# Nanobody variants against a DUF4440 domain-containing protein

The target is a DUF4440 domain-containing protein from Desulfuromonadia.

Target sequence: MRSLLALLALLCLAGCSTERRAVEDVMRLREKALATADAPLYASLLSSAYRDKGKDYTAERAELEGMIRGFGPVSYRSLDRTVTVHGADATVAGRYALKVTFRGRPLELAGEETIHLHRETGGWKIVGGL

Starting nanobody, numbered sequentially along the chain: EVQLVESGGGVVQPGGSLRLSCAASGFILGSYDMSWVRQAPGKGPEWVSWISQHWDIIFYADSVKGRFTISRDNSKNTLYLQMNSLRPEDTALYYCARDRFEGDTFVSDYSSQGTLVTVSS

Co-folded model of the target and the binder:
């Protein structure tokens, strides 16, 4: 009694879970890049089609690299996280906590973010929200 | 053309309040690090407050913590500095600046002309 439709539904559910896991992996790499002050790793997570708040990929990459060099290691933790995948687009929304050193002083804060991703041939990439 | 135009300075009594505004044109204010800087007569510039474009990290000089509040309104492309409990030592020329990292050095690439704040009885 197992139909082709039931098998296709199971493959769709597995595919959706796989995509959500792939997006979460990008977020884990972002956290690692911040914690190790790895500017090239962070930049590799950005889409060359990045565009947000009047900045394109070139501008955003340059500013993020400068930020990482200026702050050094940043301890970032997601406090909660909602990953929504719709086709080739994804949104990661949630609260976070940060520890950073700026001008010789430790700073701690919490905030909210909404990060936008798009699936490309090379995997999921960040396209906005940073 | 990048421009920063500040307003809101003036003369106020000790214990009073002022709100400074800094209107940005030629760029999206929320996409850049922004600061308020003051320079008292005969002294060097002092970064009073700073807000980062990423994570909205906020920094205050120890001399103003708890009295001054930096904020921005992206819909008006405007930066603010709310100054409460003003003291005579807060008397200075105040200006806003757009900041960036140049390598590992933190610099201002554009600034406003400045508005005078005088705190005196």
């Amino acid at each position: 009694m197992r139909s082709l439709l039931a098998l296709l539904a199971l493959l769709c559910l597995a595919g959706c879970s796989t995509e959500r896991r792939a997006v979460e992996d990008v977020m884990r790499l972002r956290e690692k890049a911040l914690a190790t002050a790895d500017a090239p790793l962070y930049a590799s997570l950005l889409s060359s089609a990045y565009r947000d708040k009047g900045k394109d990929y070139t501008a955003e990459r340059a500013e993020l690299e400068g930020m990482i060099r200026g702050f050094g290691p940043v301890s970032y933790r997601s406090l909660d996280r909602t990953v929504t995948v719709h086709g080739a687009d994804a949104t990661v929304a949630g609260r976070y906590a940060l520890k950073v050193t700026f001008r010789g002083r430790p700073l701690e804060l919490a905030g909210e973010e909404t990060i936008h991703l798009h699936r490309e041939t090379g995997g999921w990439k960040i396209v906005g929200g940073l | 053309e990048v421009q920063l135009v500040e307003s809101g300075g003036g003369v106020v009594q000790p214990g009073g309040s002022l709100r400074l505004s800094c209107a940005a044109s030629g760029f999206i204010l929320g996409s850049y690090d922004m600061s308020w800087v003051r320079q008292a007569p005969g002294k060097g510039p002092e970064w009073v407050s700073w807000i980062s474009q990423h994570w909205d990290i906020i920094f205050y000089a120890d001399s103003v913590k708890g009295r001054f509040t930096i904020s921005r309104d992206n819909s008006k492309n405007t930066l603010y500095l709310q100054m409460n409990s003003l003291r005579p030592e807060d008397t200075a020329l105040y200006y806003c600046a757009r900041d960036r990292f140049e390598g590992d050095t933190f610099v201002s690439d554009y600034s406003s002309q400045g508005t005078l704040v005088t705190v005196s009885s």

Every structure and outcome here is a computed prediction, and no binding has been measured.

## Step 1: F59P + F106Y

With F59P + F106Y, the modelled interface deteriorates sharply. In the starting binder, Phe59 and Phe106 both rest against target Phe102, and Phe59 also meets target Arg105. Proline removes an aromatic ring and may distort the strand, while tyrosine adds a hydroxyl to a nonpolar contact. The variant cannot be placed reliably on the target, so either could be responsible.

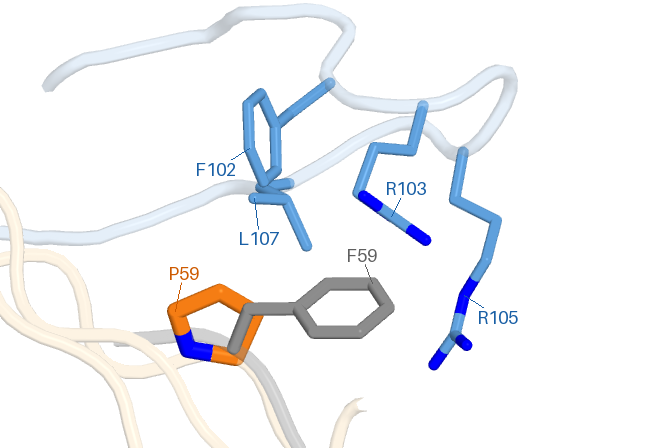
F59P is overlaid on the starting pose near target Phe102, Arg103 and Arg105, with the old side chain gray, the new one orange and target residues blue. Throughout, dashed lines are the polar contacts of just the one model drawn; the text goes by what most predictions agree on, which may be fewer bonds.

## Step 2: Y32K + H54S

Y32K + H54S causes a large deterioration, leaving no dependable binding mode. Binder Tyr32 only grazes target Glu63, whereas His54 hydrogen-bonds to target Glu60 and lies against Leu64, Met67 and Leu130. Serine is probably too short to do both jobs, although the lysine may share the blame.

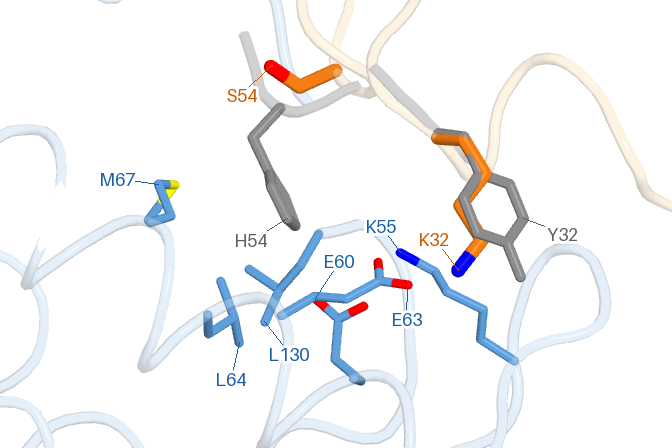
H54S and Y32K are superimposed on the starting pose beside target Glu60, Glu63, Leu64 and Met67.

## Step 3: S31A + W55Y

The modelled interface of S31A + W55Y is far worse, and its geometry is uncertain. Binder Trp55 normally occupies a hydrophobic pocket formed by target Leu34, Met67, Val74, Tyr96 and Leu98, which a smaller ring bearing a hydroxyl may suit poorly. Alanine also lacks the hydroxyl that binder Ser31 uses to bond to the backbone of target Lys53.

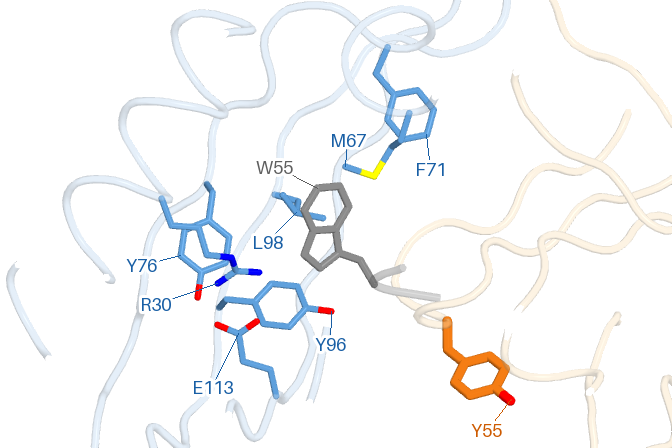
W55Y is set on the starting pose among target Met67, Tyr76, Tyr96 and Leu98.

## Step 4: I28N + F101D

Under I28N + F101D, the modelled interface deteriorates severely, and no credible complex emerges. Binder Ile28 leans on target Lys53, and Phe101 covers the target helix at Gly66, Met67 and Gly70. Glycines leave a flat surface suited to a ring, so a small, charged aspartate is plausibly a poor match. Its effect cannot be separated from that of the asparagine.

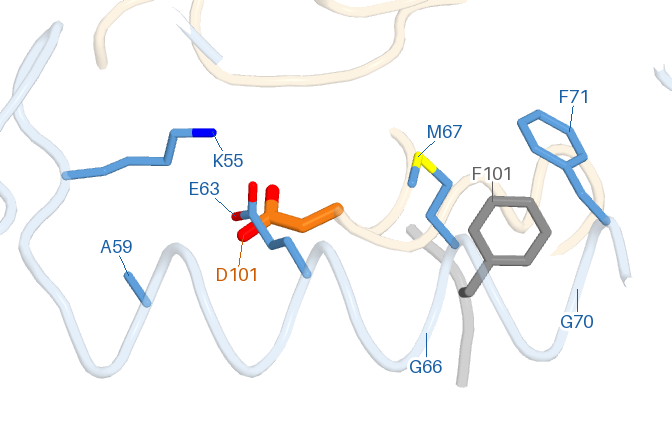
F101D appears on the starting pose next to target Glu63, Gly66, Met67 and Gly70.

## Step 5: W55M + D104G

A steep deterioration follows W55M + D104G, with the binder's placement unresolved. Methionine is hydrophobic but lacks the broad, rigid face that binder Trp55 presents to the pocket. Binder Asp104 merely brushes target Arg69 and Gly70, making the lost tryptophan the likelier cause, though glycine could also loosen its loop.

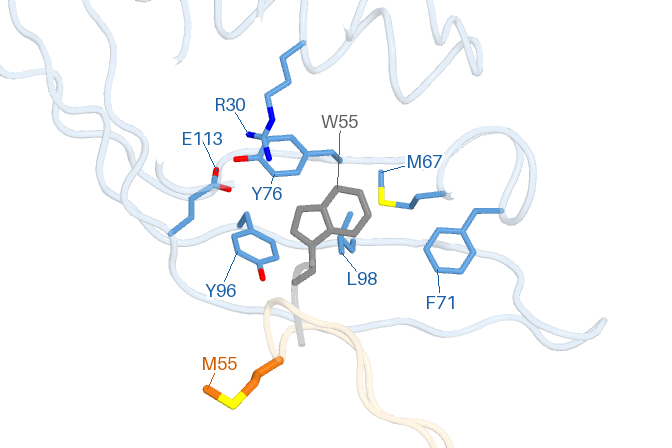
W55M is overlaid on the starting pose among target Met67, Phe71, Tyr96 and Leu98.

## Step 6: S31G + Y32R

With S31G + Y32R, the modelled interface improves, and this variant becomes the parent sequence. Binder Arg32 forms a salt bridge with target Glu63, which tyrosine hardly reached. Gly31 gives up the serine's bond to the backbone of target Lys53 and bonds to target Lys55 through its own backbone. Pairing with the acidic side chain is a plausible source of the gain, but neither substitution is tested alone.

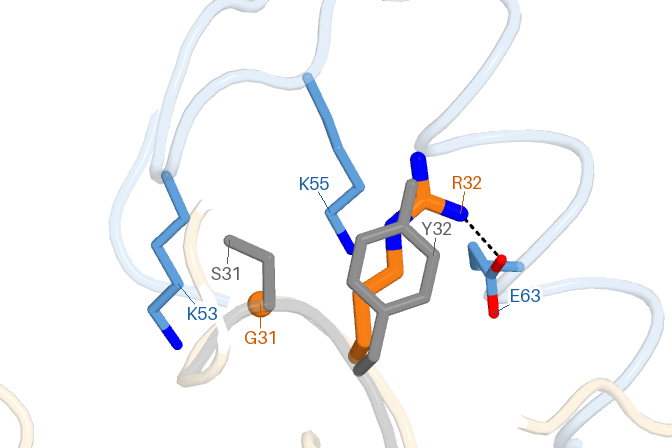
S31G and Y32R are shown with target Lys53, Lys55 and Glu63.

## Step 7: G31Q + W55I

G31Q + W55I makes the modelled interface much worse than that of the new parent sequence, with no trustworthy pose. A short, branched isoleucine probably cannot fill the pocket that holds binder Trp55. Glutamine may also disturb the backbone shape that lets binder Gly31 bond to target Lys55.

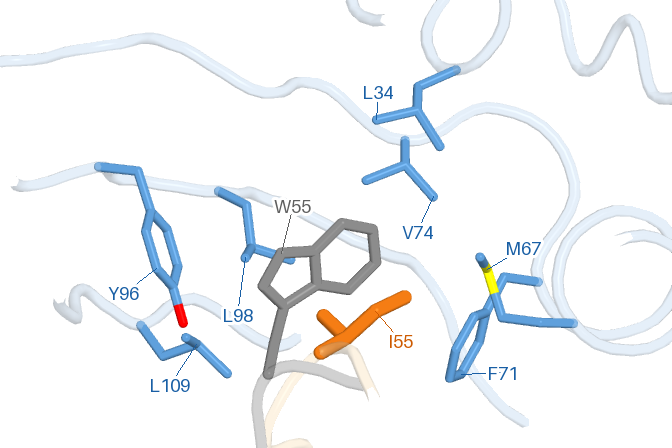
W55I is placed on the parent pose among target Leu34, Met67, Val74, Tyr96 and Leu98.

## Step 8: I57V + G103S

For I57V + G103S, the modelled interface deteriorates greatly and the docking becomes uncertain. Binder Ile57 touches target Phe71, Leu98 and Leu109, and valine offers this patch less hydrophobic surface. Binder Gly103 skims target Gly66, Arg69 and Gly70, where serine might crowd the helix or reshape the loop. The contacts alone do not explain so large an effect.

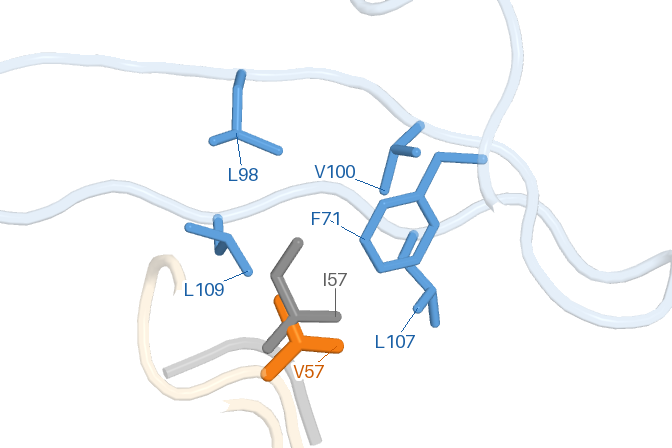
I57V is drawn with target Phe71, Leu98, Val100, Leu107 and Leu109.

## Step 9: D33N + D56G

D33N + D56G improves the modelled interface, and both substitutions join the parent sequence. Binder Asp33 had no stable partner, whereas Asn33 hydrogen-bonds to target Glu63. Position 56 makes no lasting contact before or after. Elsewhere, binder Gln53 and Trp55 gain hydrogen bonds to target Glu60 and Glu113 respectively, while binder Arg32 loses its salt bridge. Removing negative charge may ease the approach to these glutamates.

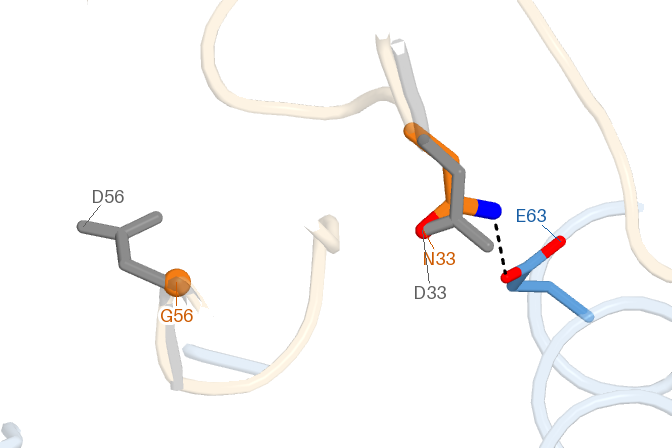
D33N and D56G are shown with target Glu63.

## Step 10: G31Y + F101Y

When G31Y + F101Y is introduced, the modelled interface deteriorates. Binder Tyr31 settles against target Lys53, while binder Ile28 loses that contact. Tyr101 gains packing and a backbone hydrogen bond with target Glu63, but gives up the phenylalanine's contacts with Gly70, Phe71 and Phe102. Binder Trp55 also loses target Tyr76 and Glu113, suggesting a poorer seat in the pocket.

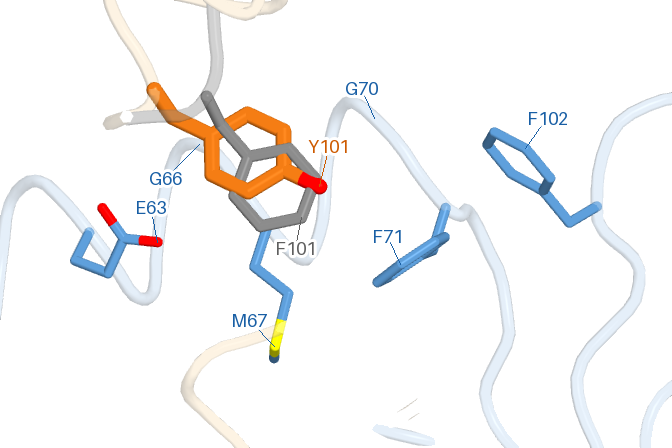
F101Y appears beside target Glu63, Met67, Gly70, Phe71 and Phe102.

## Step 11: R32Y + I57Y

The result of R32Y + I57Y is a much poorer modelled interface. Binder residue 32 lies against target Lys55 either way. Tyr57 keeps the isoleucine's contacts with target Phe71 and Leu109 and adds Leu98, Val100 and Leu107, yet binder Trp55 again parts from target Tyr76 and Glu113. The larger ring may gain its contacts by shifting the nearby tryptophan.

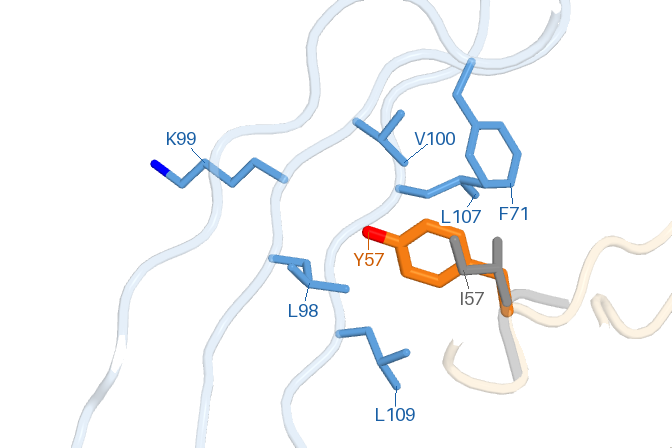
I57Y is shown among target Phe71, Leu98, Val100, Leu107 and Leu109.

## Step 12: R32Y + F101W

Under R32Y + F101W, the modelled interface improves, and both substitutions are carried forward. Binder Trp101 retains the phenylalanine's contacts with target Gly66, Met67, Gly70, Phe71 and Phe102, and adds a hydrogen bond to Glu63. Binder Gln53 and His54 now also press against that glutamate. An indole, with its broad face and NH donor, seems well matched to a nonpolar patch with an acidic edge.

Binder Tyr32 keeps the contact with target Lys55. Its presence here points to I57Y as the likelier problem in step 11.

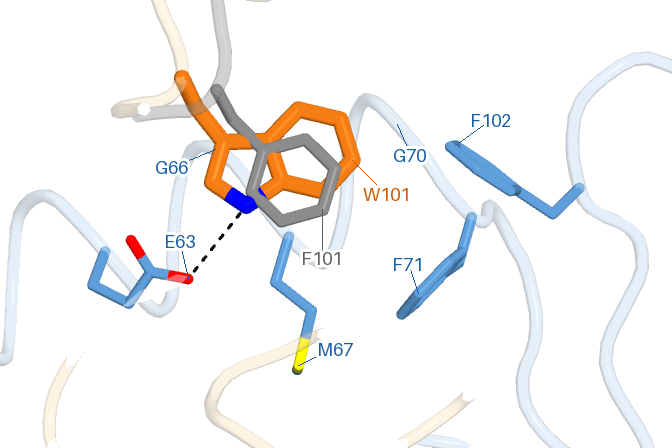
F101W is drawn with target Glu63, Gly66, Met67, Gly70, Phe71 and Phe102.

## Step 13: F59W + W101K

F59W + W101K brings a severe deterioration, and the complex has no reliable arrangement. Lysine could in principle pair with target Glu63, but it cannot cover the helix as binder Trp101 does. Tryptophan may also be too bulky where binder Phe59 meets target Phe102, Arg103 and Arg105.

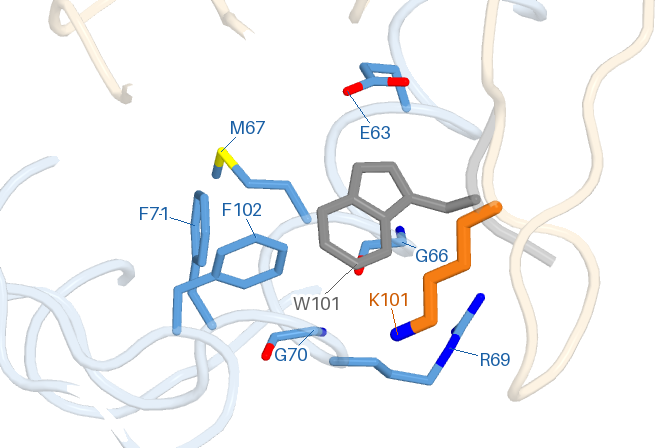
W101K is superimposed on the parent pose near target Glu63, Met67, Arg69 and Phe71.

## Step 14: W55F + W101F

With W55F + W101F, the modelled interface deteriorates. Binder Phe55 stays in the pocket and picks up target Arg30, but loses Met67, Val74 and the bond to Glu113. Binder Phe101 still covers the helix, without reaching target Phe102 or bonding to Glu63. Phenyl rings apparently preserve the binding mode, but lack the reach and NH donor of an indole.

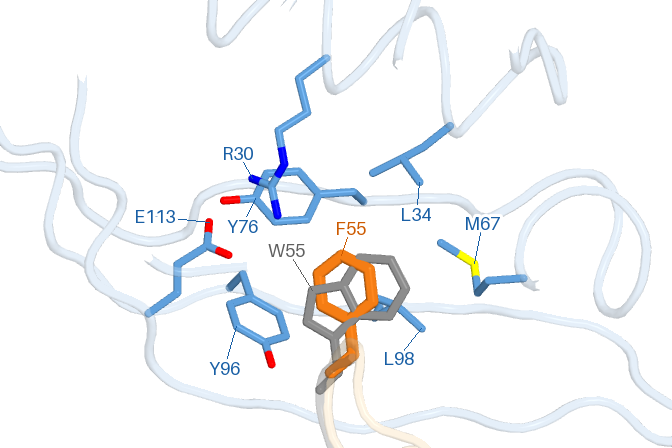
W55F appears among target Arg30, Leu34, Met67, Tyr96 and Glu113.

## Step 15: N33K + H54A

N33K + H54A leaves the modelled interface far worse. Despite its complementary charge, binder Lys33 scarcely meets target Glu63, and the asparagine's hydrogen bond is gone. Binder Ala54 loses the bond to target Glu60 and most of the histidine's packing, while neighbouring Gln53 no longer bonds to target Lys55. New contacts from binder Ile57 to target Val100 and Leu107 evidently do not compensate.

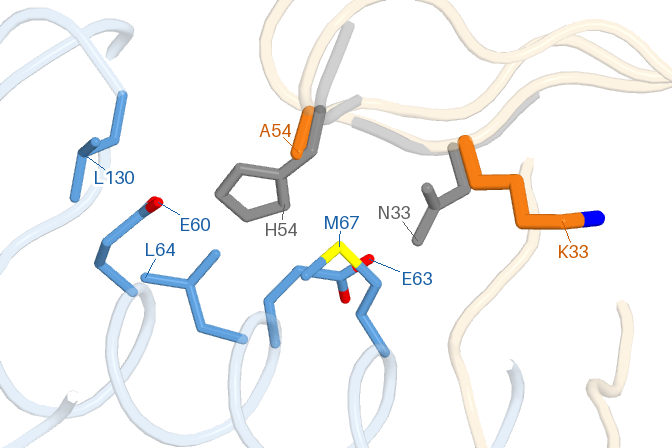
H54A and N33K are shown with target Glu60, Glu63, Leu64, Met67 and Leu130.

## Step 16: I28Y + N33Y

After I28Y + N33Y, the modelled interface deteriorates sharply. Binder Tyr28 rests on target Lys53 as isoleucine did. Tyr33 makes only glancing contact with target Glu63, Met67 and Phe71, and the hydrogen bonds from binder positions 33 and 101 to Glu63 both disappear. This suggests that a bulky residue at 33 disrupts the network around the glutamate.

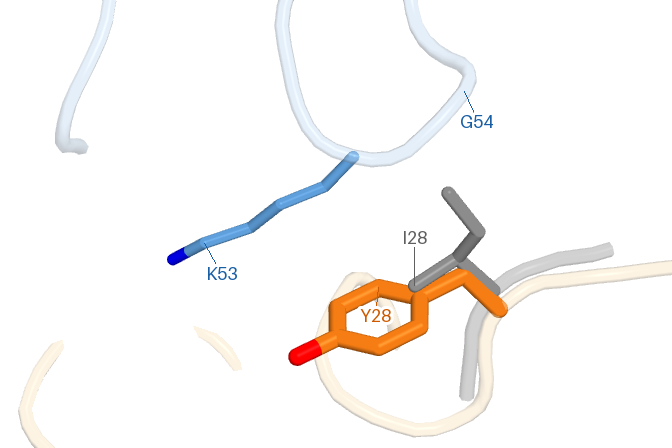
I28Y is drawn beside target Lys53 and Gly54.

## The resulting design

The best design overall comes from step 12: EVQLVESGGGVVQPGGSLRLSCAASGFILGGYNMSWVRQAPGKGPEWVSWISQHWGIIFYADSVKGRFTISRDNSKNTLYLQMNSLRPEDTALYYCARDRWEGDTFVSDYSSQGTLVTVSS

It differs from the start by S31G + D33N + D56G + F101W, with position 32 back to tyrosine. Its modelled interface is greatly improved over the start and is predicted with confidence.

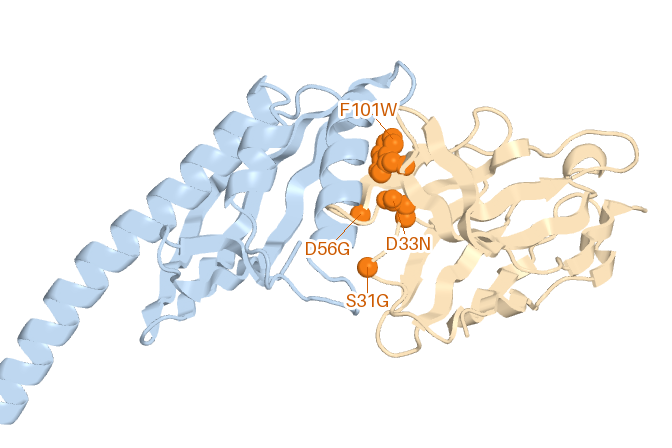
The whole final complex shows the target in pale blue, the binder in pale orange and the side chains that differ from the start as orange spheres.

## What this target wants from a binder

Because the substitutions come in pairs, preferences at single positions are inferences. The predictions favor tryptophan at binder positions 55 and 101. One fills the hydrophobic pocket and bonds to target Glu113, and the other covers the helix around target Gly66 and Gly70 and bonds to Glu63.

Facing target Glu60 and Glu63, they favor the hydrogen-bond donors Asn33, Gln53 and His54, accompanied by glycine at binder positions 31 and 56. Binder Trp50, Ile57, Phe59 and Phe106 supply nonpolar packing around target Phe71 and Phe102, and binder Asp62 pairs with target Arg105.

The predictions disfavor variants with smaller side chains at binder positions 54 or 55, a charge at 101, lysine or tyrosine at 33, or valine or tyrosine at 57. Added contacts do not appear to pay when either tryptophan loses its hydrogen bond.